A histidine flanked by a proline and two methionines sits at the heart of this binding site, with arginines and lysines around the rim. The target is pseudoazurin, a bacterial copper protein that carries electrons, and the design is a helical minibinder of 77 residues.

Target sequence: MIRTLTTGLALAALMGSAAFAETFEVKMLNKGADGDRMVFEPAFVQAAPGDTIRFVATDRGHNAEINKGMLPDGAEGFAGKINEEFDVTLDVEGVYGVICKPHFAMGMVMTIAVGDVEVPDTFLEGRVPRKAKERFEAQLGNL

Starting binder: DEFEAYRESVRIWREIFRKPENRNDREFLRNMLFSLEMILEDLEELLDEEDDEDIREYIRYLRRLIRAIERELRRLQ

Predicted complex (target, then binder):
């Protein structure tokens, strides 16, 4: 009889759908908990497709935007204004590199992984300041 | 290169500063000043690693910019 197979498939679909919709709060800070200056906190987020990132202007003078080329194919970029708090929902699987534009040289960067993914070989091939590259590399170590 | 990256940061701040809403905003000027002072510290470290006249000249420019913002902050008090 096929009764258990049909019941199992319906239940699994419901459980999978509901379990992965989350909102992650990311603070923009002059100084992080570890004493580092010009940081996003957390600096790495493991998300699933359909999850939301909320950027919070905890300290003033920062923005959050996708660094050129640091997003998966087919994904839309985003660029907040200085001091802007906003939500972004990420549907496309891949690795996203987020920066604070005026503080990029000082390493104000974070990484978002959407789905179970690997970093593209080309992720850090662009122009990335030394401090930003060091921080991205540390963040990518979570993959 | 690192020197170019810091010059880009200063250029971005100057572009934001030129917006009318920011010119008399004390919070904005404090945020800008904080960032420029960090950039100056990093450039002084870079100059210690490599004695470069272009970096030295830019540091002199950046010090003048910082002093101008400090004067504007005092004027707004």
């Amino acid at each position: 009889m096929i009764r258990t197979l049909t019941t199992g498939l319906a239940l699994a679909a419901l459980m999978g759908s509901a379990a992965f919709a989350e909102t992650f709060e990311v603070k923009m800070l002059n100084k992080g908990a570890d004493g580092d200056r010009m940081v996003f906190e957390p600096a790495f987020v493991q998300a699933a497709p359909g999850d939301t990132i909320r950027f919070v202007a905890t300290d003033r003078g920062h923005n959050a935007e996708i660094n050129k080329g640091m997003l998966p194919d087919g994904a839309e970029g985003f660029a907040g204004k200085i001091n802007e708090e906003f939500d972004v929902t990420l549907d496309v699987e891949g690795v996203y590199g987020v920066i604070c534009k005026p503080h990029f040289a000082m390493g104000m960067v974070m990484t978002i992984a959407v789905g179970d993914v690997e970093v593209p070989d080309t992720f850090l091939e662009g122009r990335v300041p030394r401090k930003a590259k060091e921080r991205f590399e540390a963040q990518l170590g979570n993959l | 290169d690192e020197f170019e990256a810091y010059r880009e940061s200063v250029r971005i701040w100057r572009e934001i500063f030129r917006k009318p809403e920011n010119r008399n905003d004390r919070e904005f000027l404090r945020n800008m000043l904080f960032s420029l002072e960090m950039i100056l510290e990093d450039l002084e470290e870079l100059l210690d690693e490599e004695d470069d006249e272009d970096i030295r000249e830019y540091i002199r420019y950046l010090r003048r910019l910082i002093r101008a913002i400090e004067r504007e902050l005092r004027r707004l008090q």

Every structure and outcome here is computed, with no experimental confirmation. Each candidate is compared with the parent, the best design so far, and mutated positions always belong to the binder.

## Candidate 1: E2K/E27D

E2, in helix 1, hydrogen-bonds to the backbone of target R130. E27, in helix 2, forms a salt bridge with target R60. True or false: E2K/E27D would outperform the parent.

Prediction: False, it falls far behind. No reliable binding pose emerges. Lysine may repel the target's arginine, though the shorter aspartate could also contribute.

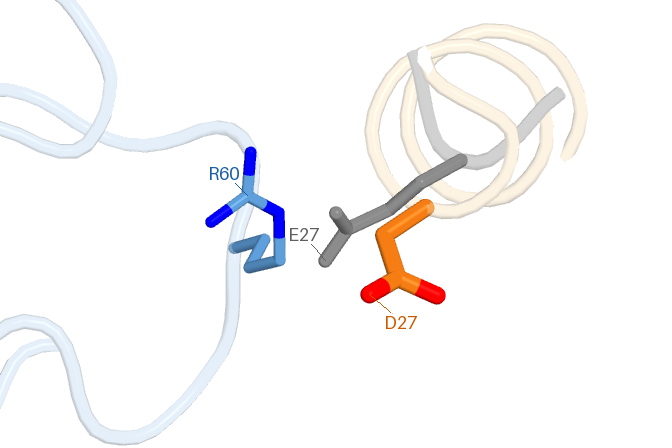
E27D beside target R60, with the old side chain gray, the new one orange and target residues blue. Throughout, dashed lines are the polar contacts of just the one model drawn; some don't hold up in repeat predictions, and the text doesn't count them.

## Candidate 2: D1S/A5F

D1 makes no lasting contact, while A5 in helix 1 rests on target P129. Would skipping D1S/A5F mean missing a better binder?

Prediction: Yes, binding improves, and this becomes the parent. S1 stays free, but F5 spreads across target A105, R127, V128 and P129. The ring probably fills space that alanine leaves empty, though neither mutation is tested alone.

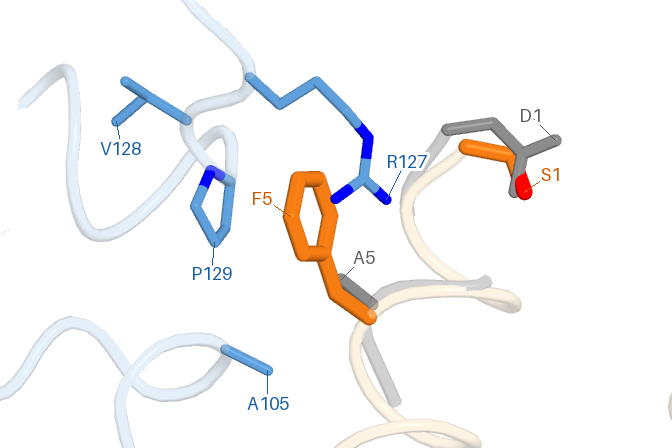
A5F and D1S, with target A105, R127, V128 and P129.

## Candidate 3: F5A/E27Q

F5 covers the patch around target P129, and E27 pairs with target R60. Is binding up, down or flat after F5A/E27Q?

Prediction: Sharply down. A5 reaches only target P129, and Q27 touches target R60 without a salt bridge. Losing the ring is a likely cause, with the glutamine's share unresolved.

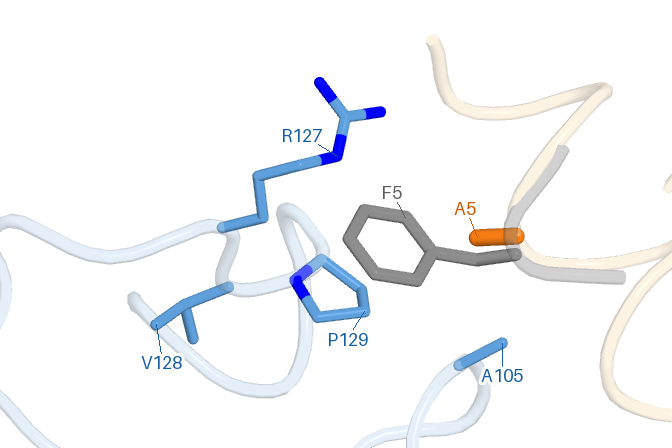
F5A against target A105, R127, V128 and P129.

## Candidate 4: N31Q/D42E

In helix 2, N31 lies against target R60 and G61, while D42 grazes target M106. True or false: N31Q/D42E changes binding very little.

Prediction: True, and the parent stays. Q31 keeps those neighbors and adds a hydrogen bond to target N30, for no evident net gain. E42 finds no stable partner.

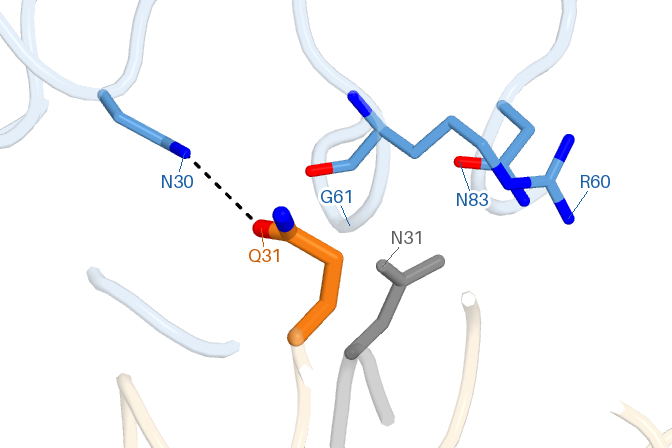
N31Q among target N30, R60, G61 and N83.

## Candidate 5: F5A/S9F

F5 sits over target P129. One turn along, S9 hydrogen-bonds to the backbone of target P102. What would F5A/S9F do to binding?

Prediction: It would weaken greatly. The binder cannot be placed with confidence. Phenylalanine cannot make serine's hydrogen bond and may crowd the target loop, compounding the lost ring at position 5.

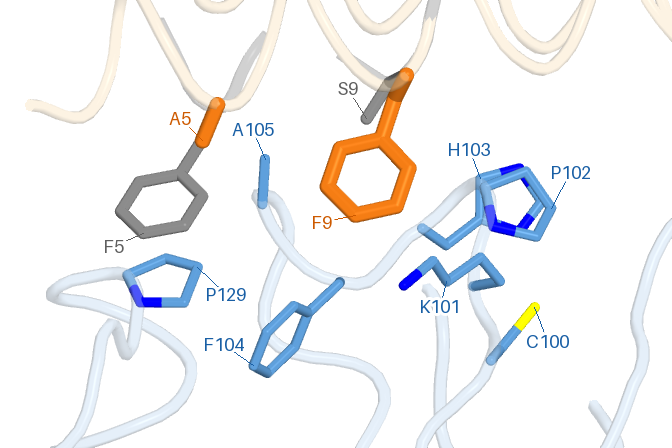
S9F and F5A laid onto the parent's pose, with target C100 through A105 and P129.

## Candidate 6: F5G/I12A

Along helix 1, F5 covers the target's P129 patch and I12 leans on target K101 and P102. True or false: F5G/I12A would beat the parent.

Prediction: False, it does far worse. G5 only brushes target A105, and A12 scarcely reaches its old partners. New salt bridges elsewhere apparently cannot replace the lost packing, and glycine may also loosen the helix.

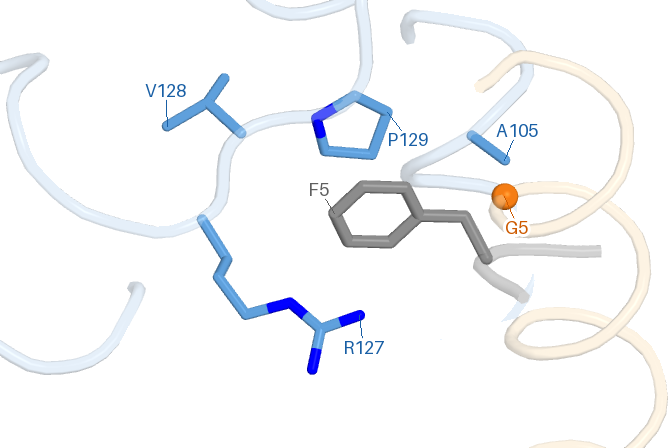
F5G with target A105, R127, V128 and P129.

## Candidate 7: E27F/F28L

E27 forms its salt bridge with target R60, while F28 has no consistent contact. Would leaving out E27F/F28L cost us a better binder?

Prediction: Yes, it binds better and becomes the new parent. F27 lies against target R60, and L28 lightly touches target G61, I82 and N83. The E27 salt bridge seems dispensable, but these contacts don't reveal which mutation helps.

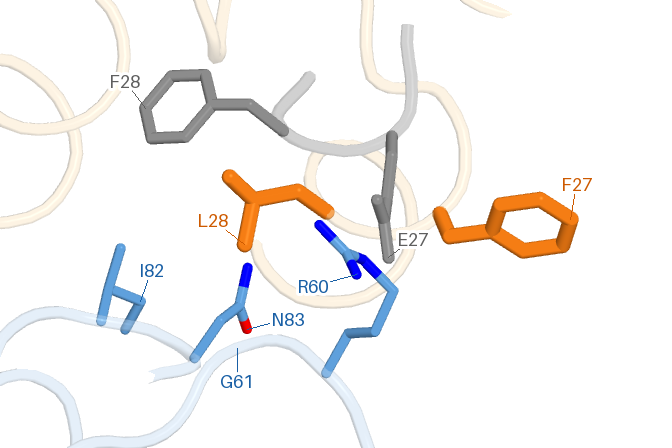
E27F and F28L near target R60, G61, I82 and N83.

## Candidate 8: S9N/F34E

S9 bonds to the backbone of target P102, and F34 in helix 2 rests on target R37 and M38. Up, down or flat after S9N/F34E?

Prediction: Binding goes down. N9 hydrogen-bonds to the backbone at target P102 and A105, while E34 retains only target M38. Tight space at position 9 or lost packing at 34 could outweigh the added bond.

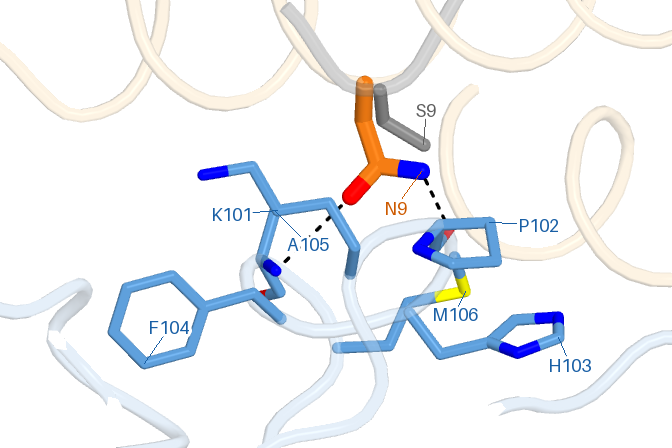
S9N beside target K101 through M106.

## Candidate 9: L28T/E49W

L28 skims target G61, I82 and N83. Far along helix 2, E49 forms a salt bridge with target R130. True or false: L28T/E49W makes little difference to binding.

Prediction: True, so the parent stands. T28 hydrogen-bonds to target N83, and W49 makes no lasting contact. Either both changes are minor or they offset each other.

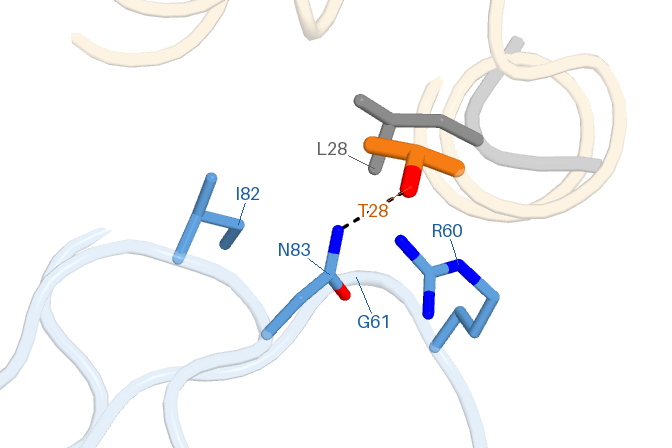
L28T with target R60, G61, I82 and N83.

## Candidate 10: S9Q/N24R

S9 holds the backbone of target P102, while N24 sits in a binder loop without a target partner. Suppose we introduce S9Q/N24R: what happens to binding?

Prediction: It drops steeply. R24 stays uninvolved, and Q9 presses on target P102, H103 and A105 without the hydrogen bond. Binder E49 also loses its salt bridge. The longer side chain at 9 probably fits poorly.

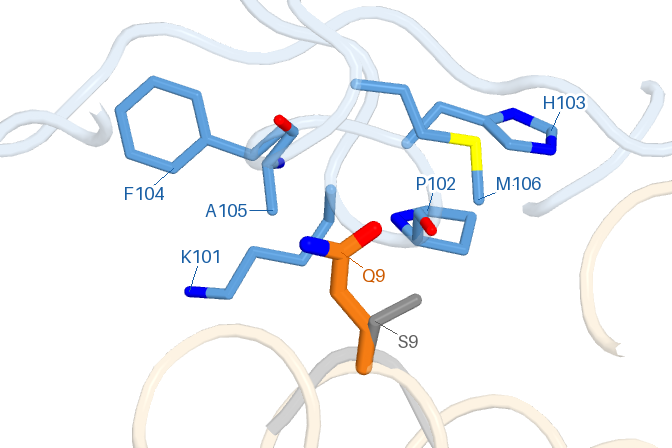
S9Q beside target K101 through M106.

## Candidate 11: F27A/Y61F

F27 lies on target R60, and Y61 in helix 3 has no regular target contact. True or false: F27A/Y61F would outperform the parent.

Prediction: False, they roughly tie, and the parent stays. A27 still touches target R60, now joined by binder D25, while F61 remains uninvolved. The ring at 27 therefore looks unnecessary.

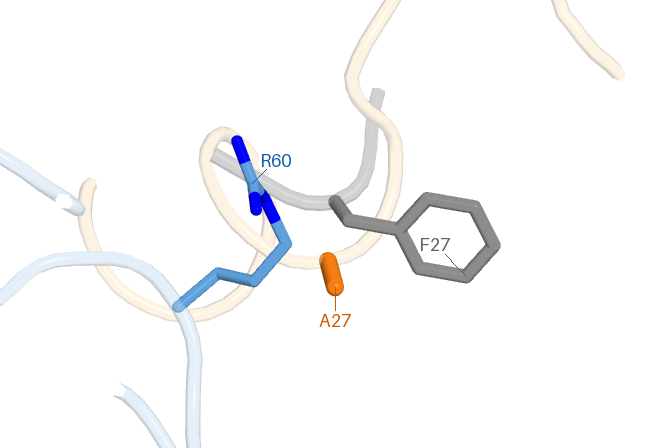
F27A next to target R60.

## Candidate 12: F34E/E49A

F34 covers target R37 and M38, and E49 pairs with target R130. Would dropping F34E/E49A mean missing a better binder?

Prediction: No, it binds about the same and is not carried forward. E34 keeps both neighbors and forms a salt bridge with target R37, while A49 loses contact. This tolerance suggests that S9N is the likelier problem in candidate 8.

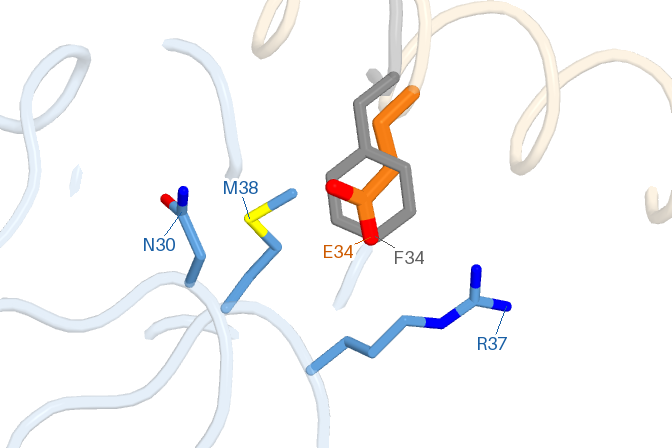
F34E with target N30, R37 and M38.

## Candidate 13: E2K/L28R

E2 bonds to the backbone of target R130, and L28 grazes target G61, I82 and N83. Does binding rise, fall or hold after E2K/L28R?

Prediction: It falls a long way. As in candidate 1, which shares E2K, no dependable pose appears. Added positive charge plausibly suits this basic rim poorly, although the two mutations aren't separated.

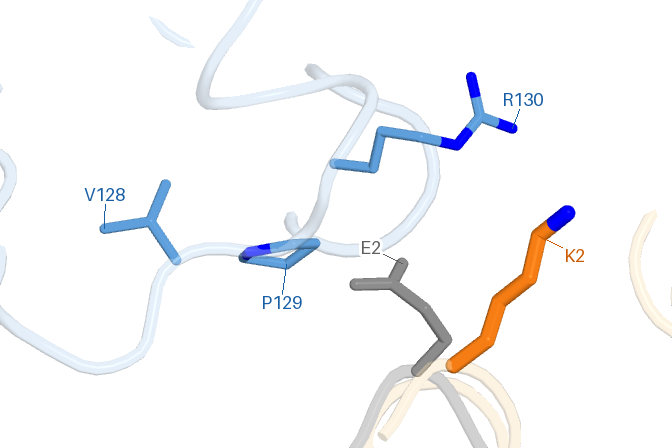
E2K near target V128, P129 and R130.

## Candidate 14: F5M/E49D

In this parent, F5 contacts target R127, V128 and P129, and E49 pairs with target R130. True or false: F5M/E49D hardly changes binding.

Prediction: False, binding deteriorates badly. M5 touches the same residues, and D49 loses the salt bridge. Since candidates 9 and 12 tolerate that loss, suspicion falls on methionine, a flexible substitute for a flat, rigid ring.

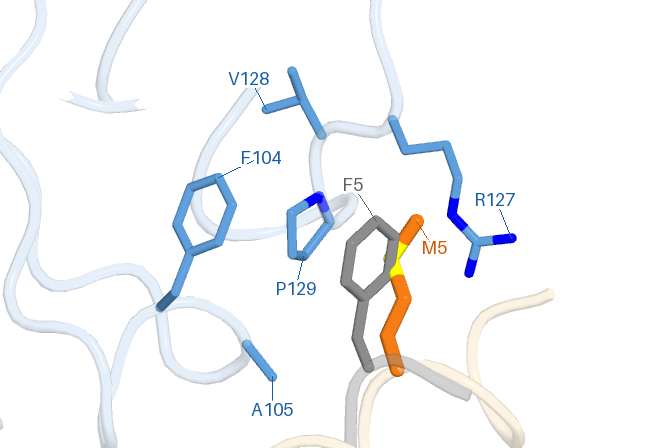
F5M with target F104, A105, R127, V128 and P129.

## Candidate 15: F5M/N31I

F5 lies along target R127 to P129. N31 now hydrogen-bonds to target N30, H103 and the backbone of R60. How would binding respond to F5M/N31I?

Prediction: It would be much weaker. M5 settles against target F104 and P129, and nonpolar I31 only skims the old hydrogen-bond partners. Both losses may matter, but F5M already accompanies a large drop without N31I.

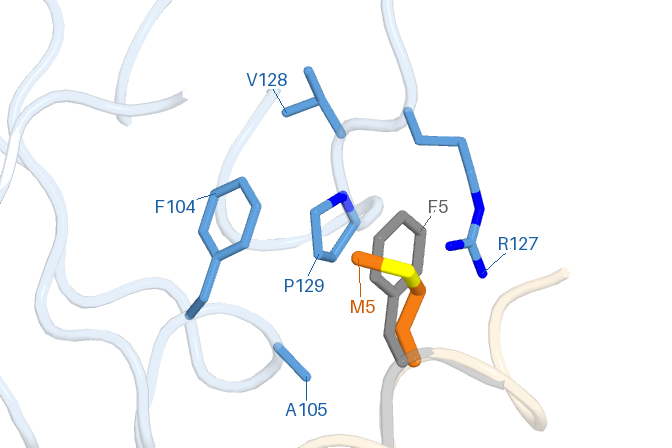
F5M among target F104, A105 and R127 through P129.

## Candidate 16: E2R/S35A

E2 engages the backbone of target R130, and S35 in helix 2 hydrogen-bonds to the target's central histidine, H103. True or false: E2R/S35A would bind better than the parent.

Prediction: False, it binds far worse. R2 brings positive charge close to target R130, while A35 gives up the hydrogen bond and touches target M106. Repulsion would fit both E2K candidates too, though the lost bond may add to the damage.

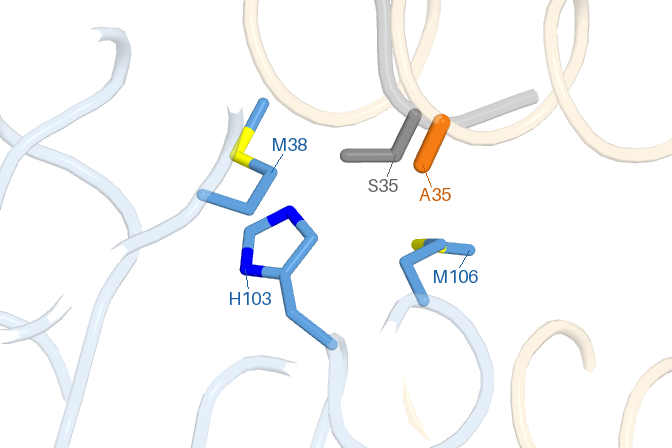
S35A with target M38, H103 and M106.

## The resulting design

The best design is candidate 7, which carries D1S/A5F/E27F/F28L. It is predicted to bind far better than the starting binder, through a confidently modelled interface.

Final binder: SEFEFYRESVRIWREIFRKPENRNDRFLLRNMLFSLEMILEDLEELLDEEDDEDIREYIRYLRRLIRAIERELRRLQ

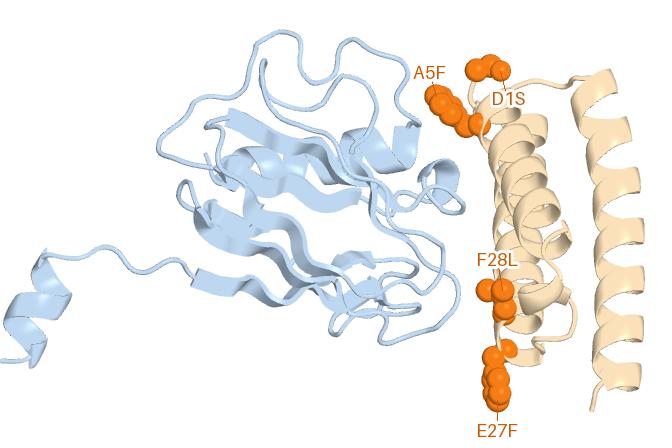
The final complex, with the target pale blue, the binder pale orange and side chains that differ from the start as orange spheres.

## What this target wants

Because the mutations come in pairs, these preferences are inferences. The clearest lie in binder helix 1, where the predictions favor phenylalanine at 5 against target R127 to P129, glutamate at 2 beside target R130, and a small serine at 9 bonding to the backbone of target P102. Binder I12 and W13 add hydrophobic packing around that proline, although W13 is never varied.

In helix 2, the predictions favor keeping polar N31 and S35, which hydrogen-bond to target H103. The F27/L28 pair improves on E27/F28, yet binder positions 27, 28, 34 and 49 each accept quite different side chains, and the salt bridges from 27 and 49 appear optional.

The changes to avoid, according to the predictions, are positive charge at binder position 2, a small or flexible residue at 5, and bulkier replacements for serine at 9.